Mutational analysis of an antibody Fv designed against a Halomonas DUF2188 protein

The target is a DUF2188 domain-containing protein from Halomonas: MSKLPTEIRIRRANGDSYAASGGGQRATCSWSPMEAARRCADKLAGENKHRLERLEAQPGDSEAGVLYRFQVVPLGGEA

The starting Fv has heavy (HC) and light (LC) chains, each numbered sequentially: VH: QVQLQESGPGLVKPSETLSLTCTVSGFPVGSYALHWVRQAPGKGLEWLGVISTQRYTHYNTPFTSRLTISVDTSKNQFSLKLSSVTAADTAVYYCARLGGSGNWHWGQGTLVTVSS VL: EIVLTQSPDFQSVTPKEKVTITCRASQSVLDALHWYQQKPDQSPKLLIKHATTLISGIPSRFSGSGSGTDFTLTINSLEAEDAATYYCQQTWQGPLTFGQGTKLEIK

Co-folded model of the target and the binder:
Amino acid sequence: MSKLPTEIRIRRANGDSYAASGGGQRATCSWSPMEAARRCADKLAGENKHRLERLEAQPGDSEAGVLYRFQVVPLGGEA
Amino acid sequence: QVQLQESGPGLVKPSETLSLTCTVSGFPVGSYALHWVRQAPGKGLEWLGVISTQRYTHYNTPFTSRLTISVDTSKNQFSLKLSSVTAADTAVYYCARLGGSGNWHWGQGTLVTVSS
Amino acid sequence: EIVLTQSPDFQSVTPKEKVTITCRASQSVLDALHWYQQKPDQSPKLLIKHATTLISGIPSRFSGSGSGTDFTLTINSLEAEDAATYYCQQTWQGPLTFGQGTKLEIK
């Protein structure tokens, strides 16, 4: 069964870090928003079983502290 | 007041291990990601690696087999060990707190010369 | 890894003139691009973070623009004290990388 695509949002977090969240998963990275996103996507779709596509900002993102949005794109059944 | 201060031997022989310590004040060493950056004389800046608040490390690709970054919370220090050095490792070495939302801080740098 | 390419490598400039330094990333870094000034025998000094945010205490003649892959540092009216080497840096993903530097000298 395939999983539906999931969005990951990146915010700044306490302790001078980036927090990625989406699809019921969360990850952080103290130095890189992309690493935070990749770690979160690994939990959602498996390590090396996905790619990230940047999405356009949504209205209200700035007020909500959302720095970046990504679509998690699974690489299908390939191992 | 936040300060980072590099220390260690200024001269290291080829094939030996370069070992540096960064003494941190103004914040607990484990509360921010901490980086090592170097600069060969007359050259640009080169990022070596980082240790995160969760003790994960990430090293620049050329250094993955030679570099170790670690933390000593009891002394509020973090350190760098670079094994099997050559003259190409001669540089000013900086420790830094960077990349986050707060203020970024660099040490003053320490020159390490690799020479026989 | 993300390669940052600055232009020019070197520029000799007249005081009071506008100076533009560019940084091109080999892939998008969104706004995670930062600018430093470094004078001889000194640590790098952060001027601008996240492409456009001027650091407190840095003169307003410095500004940054761009996003994605193309970024610009502008010194609107050059002062003699601005003679230095300038670096861009990305923190989008590890390994973190710097541009090769742009050296500014005063004519």

All structures and outcomes described here are computed predictions rather than experimental measurements.

1. The pair LC G94P and LC L96F is likely a setback relative to the starting design, which remains the parent. In that design, LC Gly94 grazes target Ser32 and Glu35, and LC Leu96 rests against target Trp31. The variant cannot be placed reliably on the target, so its contacts are unknown. Proline may restrict the CDR-L3 backbone, or phenylalanine may crowd the tryptophan, but the two effects cannot be separated.

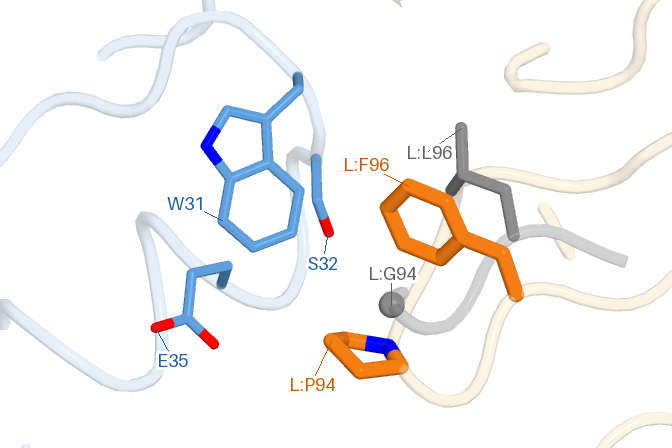
LC L96F and LC G94P beside target Trp31, Ser32 and Glu35, with old side chains in gray, new ones in orange and target residues in blue. In every panel, a dashed line is a polar contact in that particular model; the text counts only contacts that most of the models share.

2. When introduced into this binder, LC L30V greatly improves predicted binding. Valine lies against target Arg54 and Tyr68, just as leucine does, and the gains appear elsewhere: LC Asp31 packs against target Tyr68, HC Ser101 meets target Asn14, and HC Gly100 forms a main-chain hydrogen bond with target Asp16. The shorter CDR-L1 side chain may let both chains settle closer. This variant becomes the parent.

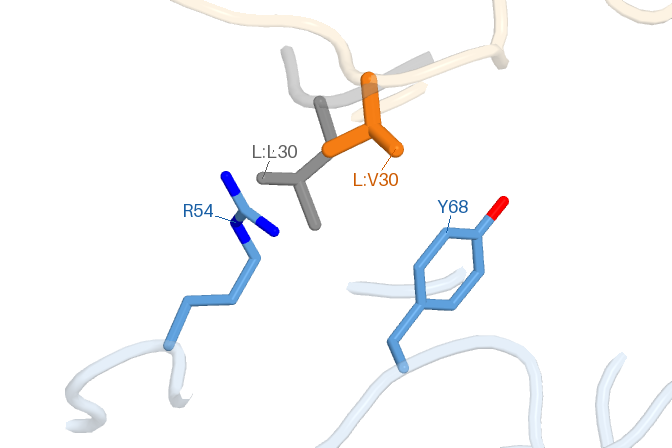
LC L30V with target Arg54 and Tyr68.

3. The LC D31M variant is assessed next, and its modelled binding is far weaker than that of the parent. LC Asp31 both touches and hydrogen-bonds to target Tyr68, whereas methionine finds no lasting partner. Also lost are the main-chain bond from HC Gly100 to target Ser30 and the contact of LC His50 with target Arg12. The site appears to suit a short, polar hydrogen-bond acceptor, and aspartate is retained.

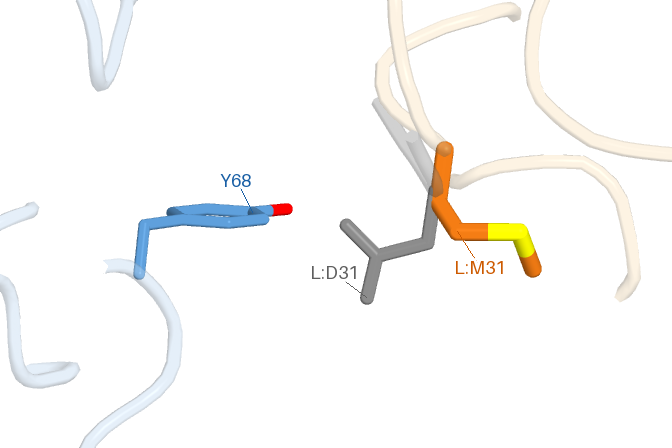
LC D31M with target Tyr68.

4. For HC G100F with LC W92F, predicted binding is much lower. In the parent, HC Gly100 bonds backbone to backbone with target Asp16 and Ser30, while LC Trp92 spreads across target Pro33, Met34, Arg54, Tyr68 and Phe70. No dependable complex emerges for the variant. Added bulk in CDR-H3, a smaller ring in CDR-L3, or both could be responsible, and neither mutation is kept.

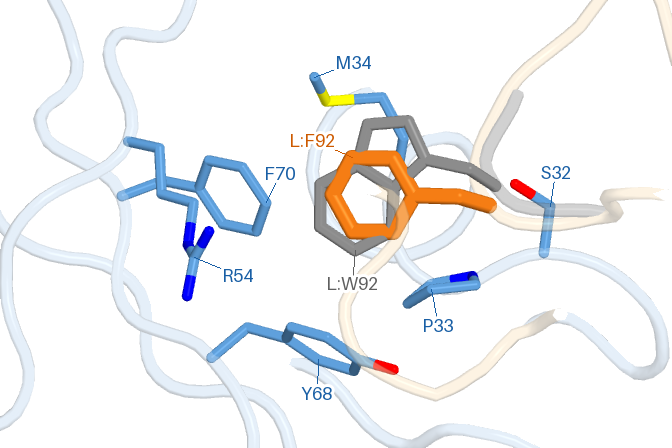
LC W92F among target Ser32, Pro33, Met34, Arg54, Tyr68 and Phe70.

5. The variant carrying LC W92F and LC Q93D shows much poorer computed binding and is set aside. LC Phe92 preserves the backbone bonds to target Ser32 and Met34, but loses the packing against target Met34, Arg54 and Phe70. New salt bridges join LC Asp93 to target Arg38 and LC Asp31 to target Arg12, while HC Gly100 and HC Trp104 lose their bonds to target Asp16. The added charge pairs apparently cannot offset these losses.

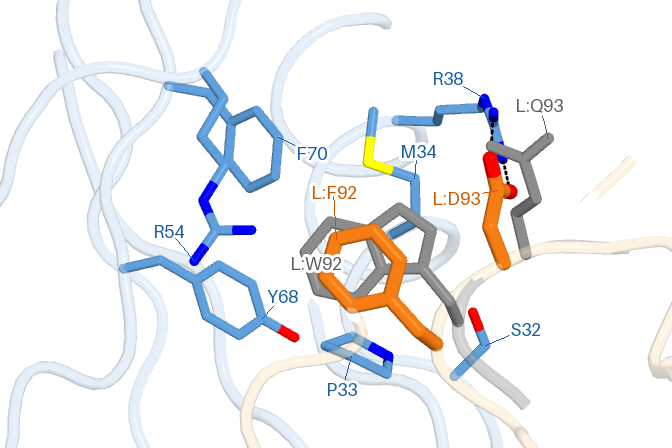
LC W92F and LC Q93D with target Ser32, Pro33, Met34, Arg38, Arg54, Tyr68 and Phe70.

6. Combining LC D31G with LC K49R is likely a major setback, so the parent stands. Glycine removes the side chain that bonds to target Tyr68. Arginine conserves the charge of framework residue LC Lys49, which forms a salt bridge with target Asp16, but presents it on a larger group. The variant's binding mode is too uncertain to show which change matters more.

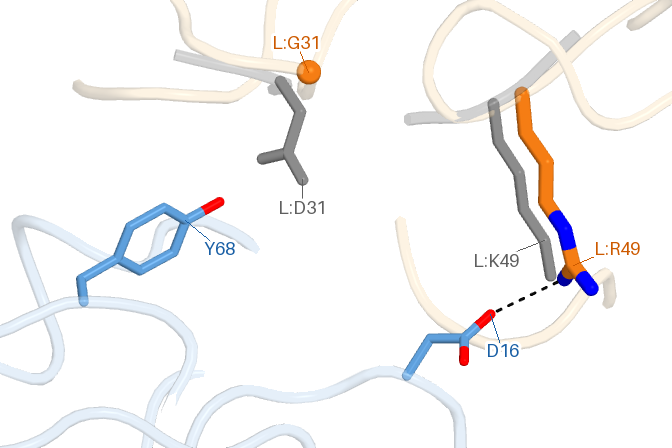
LC D31G and LC K49R with target Asp16 and Tyr68.

7. Introduced into the parent, HC G99Y severely impairs predicted binding and is not retained. HC Gly99 of CDR-H3 only brushes target Asp16 and Ser30, and the tyrosine variant has no well-defined placement. A glycine with little contact need not mark spare room: it may allow a close approach or a backbone shape that a large ring prevents.

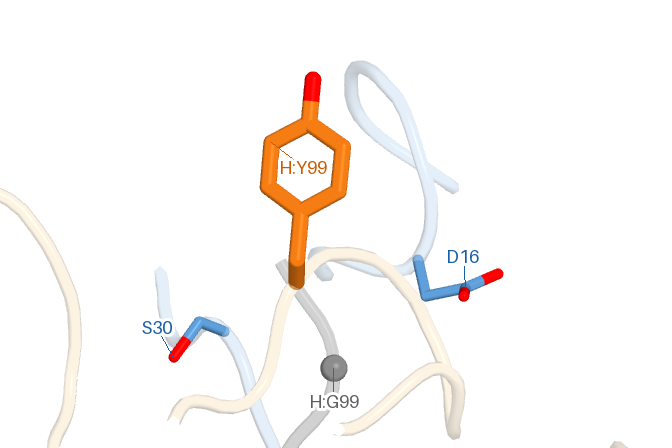
HC G99Y, laid onto the parent's pose, with target Asp16 and Ser30.

8. The next variant pairs HC A33Y with HC W104Y, and its expected binding is far weaker than the parent's. HC Ala33 sits at the edge of target Ser30 and Trp31, and HC Trp104 donates a hydrogen bond to target Asp16. With no trustworthy structure for the variant, crowding at the first position and loss of the bond at the second are both plausible. Both mutations are dropped.

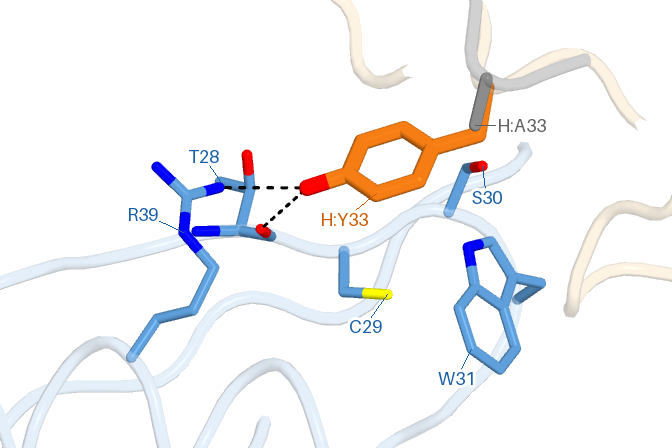
HC A33Y with target Thr28, Cys29, Ser30, Trp31 and Arg39.

9. For LC Q93D alone, predicted binding is higher, and this variant becomes the parent. Aspartate keeps the contact with target Met34 and adds a salt bridge to target Arg38, which seems to outweigh repulsion from nearby target Glu35. Heavy-chain contacts also shift: HC Ala33 and HC Thr53 engage target Ser30, while HC Gly100 loses its main-chain bonds and HC His35 leaves target Trp31. The comparison implicates LC W92F in the decline of variant 5.

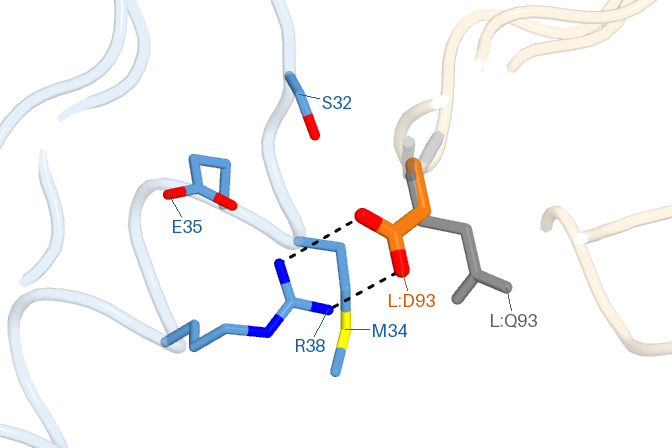
LC Q93D with target Ser32, Met34, Glu35 and Arg38.

10. The LC L96I variant shows poorer modelled binding, so leucine stays. Both isomers lie against target Trp31, and the contacts alone do not explain the difference. Branching closer to the backbone may fit the indole ring less well.

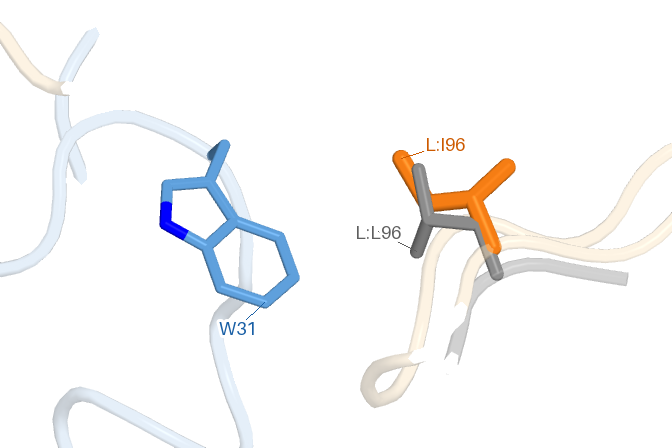
LC L96I with target Trp31.

11. HC A33Q is likely a large setback and is not carried forward. In the parent, the methyl group of HC Ala33 nestles against target Ser30 and Trp31, but with glutamine no convincing complex is obtained. A longer, polar side chain probably lacks room here, a reading consistent with the tyrosine in variant 8.

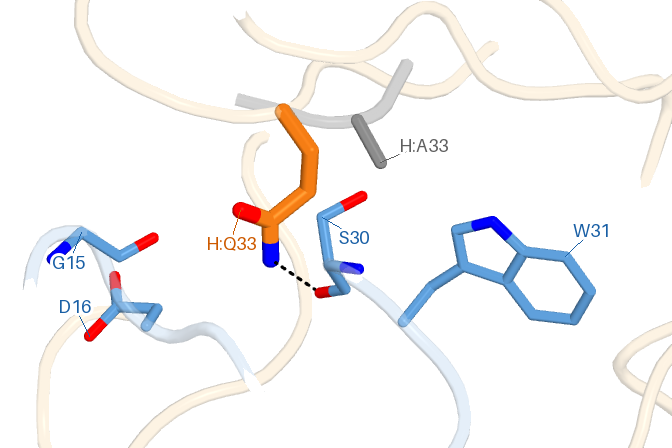
HC A33Q with target Gly15, Asp16, Ser30 and Trp31.

12. When placed in CDR-H2, HC V50M is predicted to impair binding sharply. Methionine touches target Trp31 as valine does, but HC Thr53 loses both its packing and its backbone hydrogen bond with target Ser30. The longer side chain may hold the loop away from the target, and valine is kept.

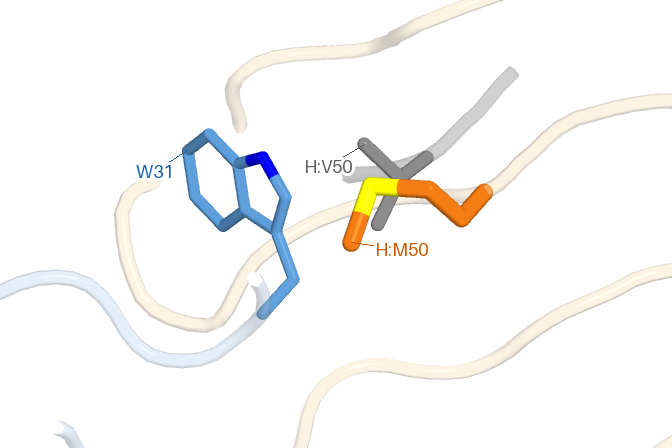
HC V50M with target Trp31.

13. HC A33G and LC S28G are assessed together, and computed binding is weaker than that of the parent, which is retained. HC Gly33 loses target Trp31 and scarcely reaches target Ser30, while LC position 28 has no persistent contact in either form. HC Thr53 also loses its bond to target Ser30, and LC Asp31 its packing against target Tyr68. The missing methyl group is a plausible cause, although a more flexible CDR-L1 could contribute.

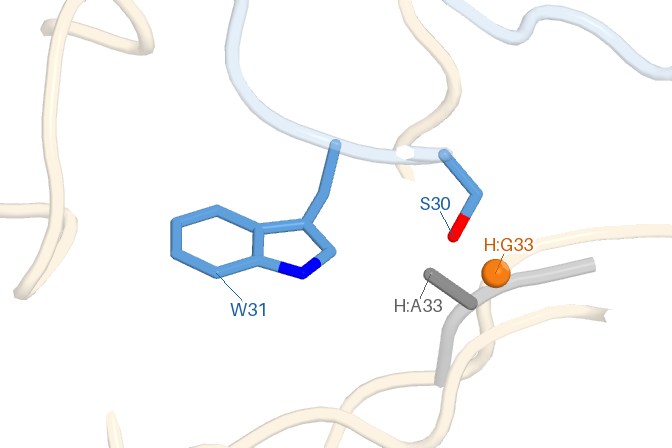
HC A33G with target Ser30 and Trp31.

14. For HC S101Y, predicted binding is steady, and the parent is unchanged. The backbone of HC Ser101 bonds to target Asp16. Tyrosine instead lies against target Arg12, Tyr18 and Leu67, while HC Gly102 takes up a backbone bond to that aspartate. The loop seems to exchange one set of interactions for another of similar value.

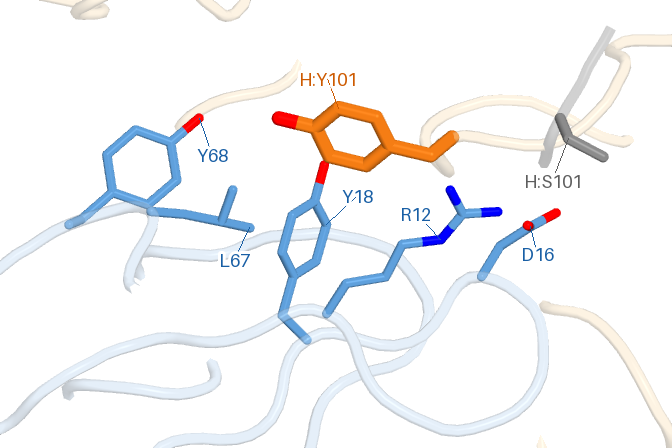
HC S101Y, with the parent laid onto the new pose, near target Arg12, Asp16, Tyr18, Leu67 and Tyr68.

15. The variant with LC D31N and LC W92F shows poorer expected binding and is not adopted. Asparagine keeps the hydrogen bond to target Tyr68 but not the packing, phenylalanine retains the tryptophan's partners, and HC Ser101 gains a bond to target Asp16. These modest changes explain little, although the smaller ring may cover the same patch less fully. The decline is milder than in variant 5, so the asparagine need not be harmful in itself.

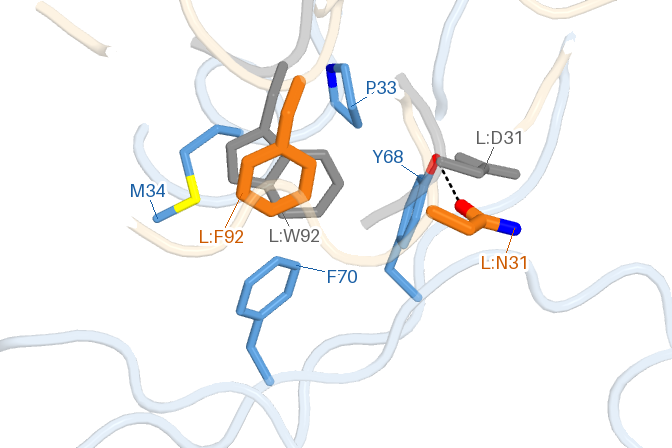
LC W92F and LC D31N with target Pro33, Met34, Tyr68 and Phe70.

16. HC S52D together with HC L98G is likely an improvement, and the pair enters the parent. HC Ser52 only skims target Ser30 and Trp31, whereas aspartate forms a salt bridge with target Arg39. HC Leu98 has no stable target contact, and its glycine replacement lightly touches target Ser30 and Trp31. New hydrogen bonds link HC Gln54 to target Thr28 and the HC Gly99 backbone to target Asp16. Charge pairing and a less hindered CDR-H3 may both help, but neither is tested alone.

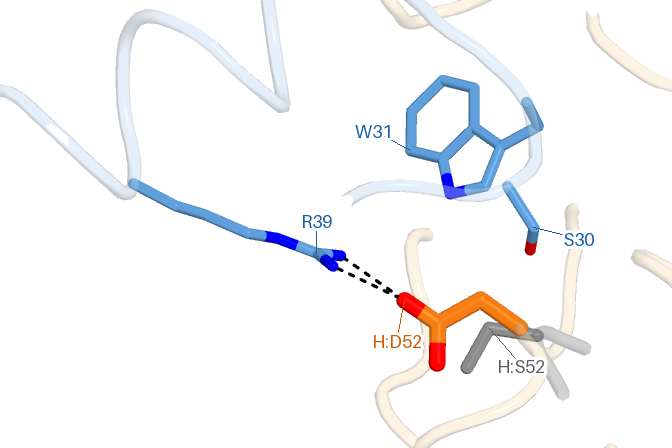
HC S52D with target Ser30, Trp31 and Arg39.

17. When introduced together, HC Y56F and LC T91V have no appreciable effect on modelled binding, and neither is kept. HC Phe56 leans on target Arg39 more than tyrosine does, while LC Val91, like threonine, stays at the margin of target Trp31, Ser32 and Pro33. HC Gly100 trades a backbone bond to target Tyr18 for one to target Asp16, and HC Tyr32 leaves target Gly15. These small shifts may cancel.

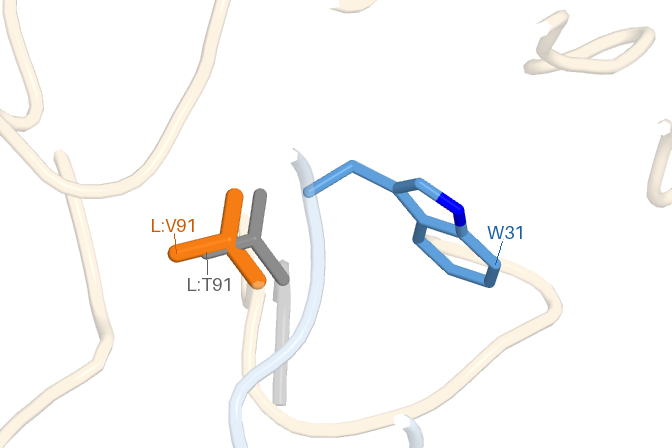
LC T91V with target Trp31.

18. The variant assessed here is HC S101F, whose predicted binding is on par with the parent's, so serine remains. Serine hydrogen-bonds to target Asp16 through both backbone and side chain, whereas phenylalanine rests against target Arg12, Asp16, Tyr18 and Leu67. Backbone bonds from HC Gly99 to target Asp16 and HC Gly100 to target Arg12 disappear, and one from HC Gly100 to target Ser30 forms. As with tyrosine, aromatic packing appears to balance lost polar contacts.

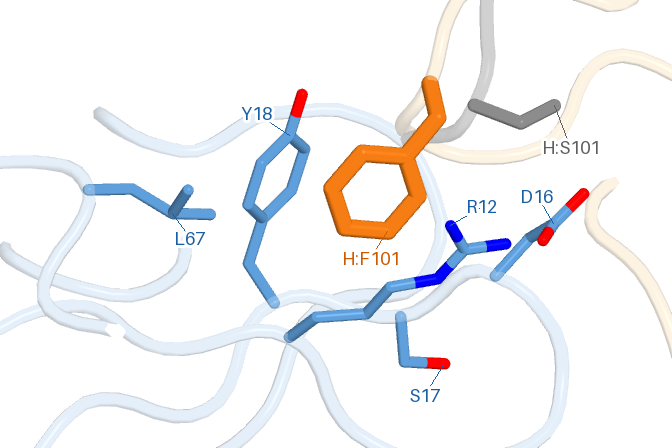
HC S101F with target Arg12, Asp16, Ser17, Tyr18 and Leu67.

The best design overall is variant 16, which carries LC L30V, LC Q93D, HC S52D and HC L98G. Its interface is modelled with confidence, and it is predicted to bind far better than the starting design.

Its sequence is: VH: QVQLQESGPGLVKPSETLSLTCTVSGFPVGSYALHWVRQAPGKGLEWLGVIDTQRYTHYNTPFTSRLTISVDTSKNQFSLKLSSVTAADTAVYYCARGGGSGNWHWGQGTLVTVSS VL: EIVLTQSPDFQSVTPKEKVTITCRASQSVVDALHWYQQKPDQSPKLLIKHATTLISGIPSRFSGSGSGTDFTLTINSLEAEDAATYYCQQTWDGPLTFGQGTKLEIK

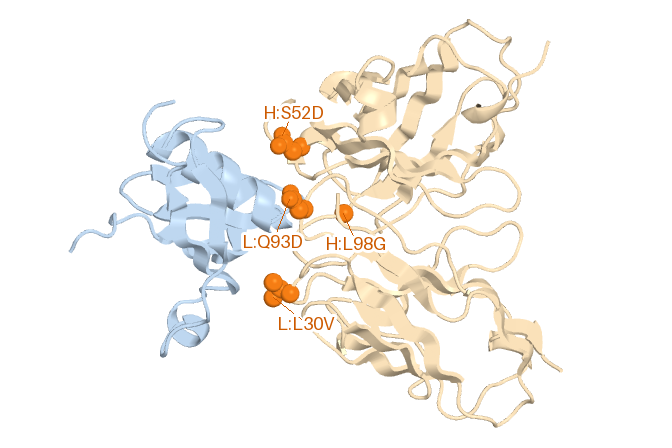
The final complex, with the target in pale blue, the binder in pale orange and side chains that differ from the start as orange spheres.

The predictions favor a binder that surrounds target Trp31 with closely fitted side chains: HC Ala33, HC Val50 and LC Leu96, alongside HC His58. They also favor a broad aromatic residue, LC Trp92, over target Pro33, Met34, Tyr68 and Phe70, with its backbone bonded to target Ser32 and Met34. Nearby, target Tyr68 is best served by the compact LC Val30 and a short hydrogen-bond acceptor such as LC Asp31.

Around this core, the preferred design sets LC Asp93 and HC Asp52 opposite the helical target residues Arg38 and Arg39, and brings a glycine-rich CDR-H3 backbone up to target Asp16, although HC Asp52 and HC Gly98 are supported only as a pair. HC position 101 accepts serine or an aromatic ring about equally well. The predictions argue against bulk at HC positions 33 and 99, methionine at HC position 50 or LC position 31, a smaller ring at LC position 92, and even the change from leucine to isoleucine at LC position 96.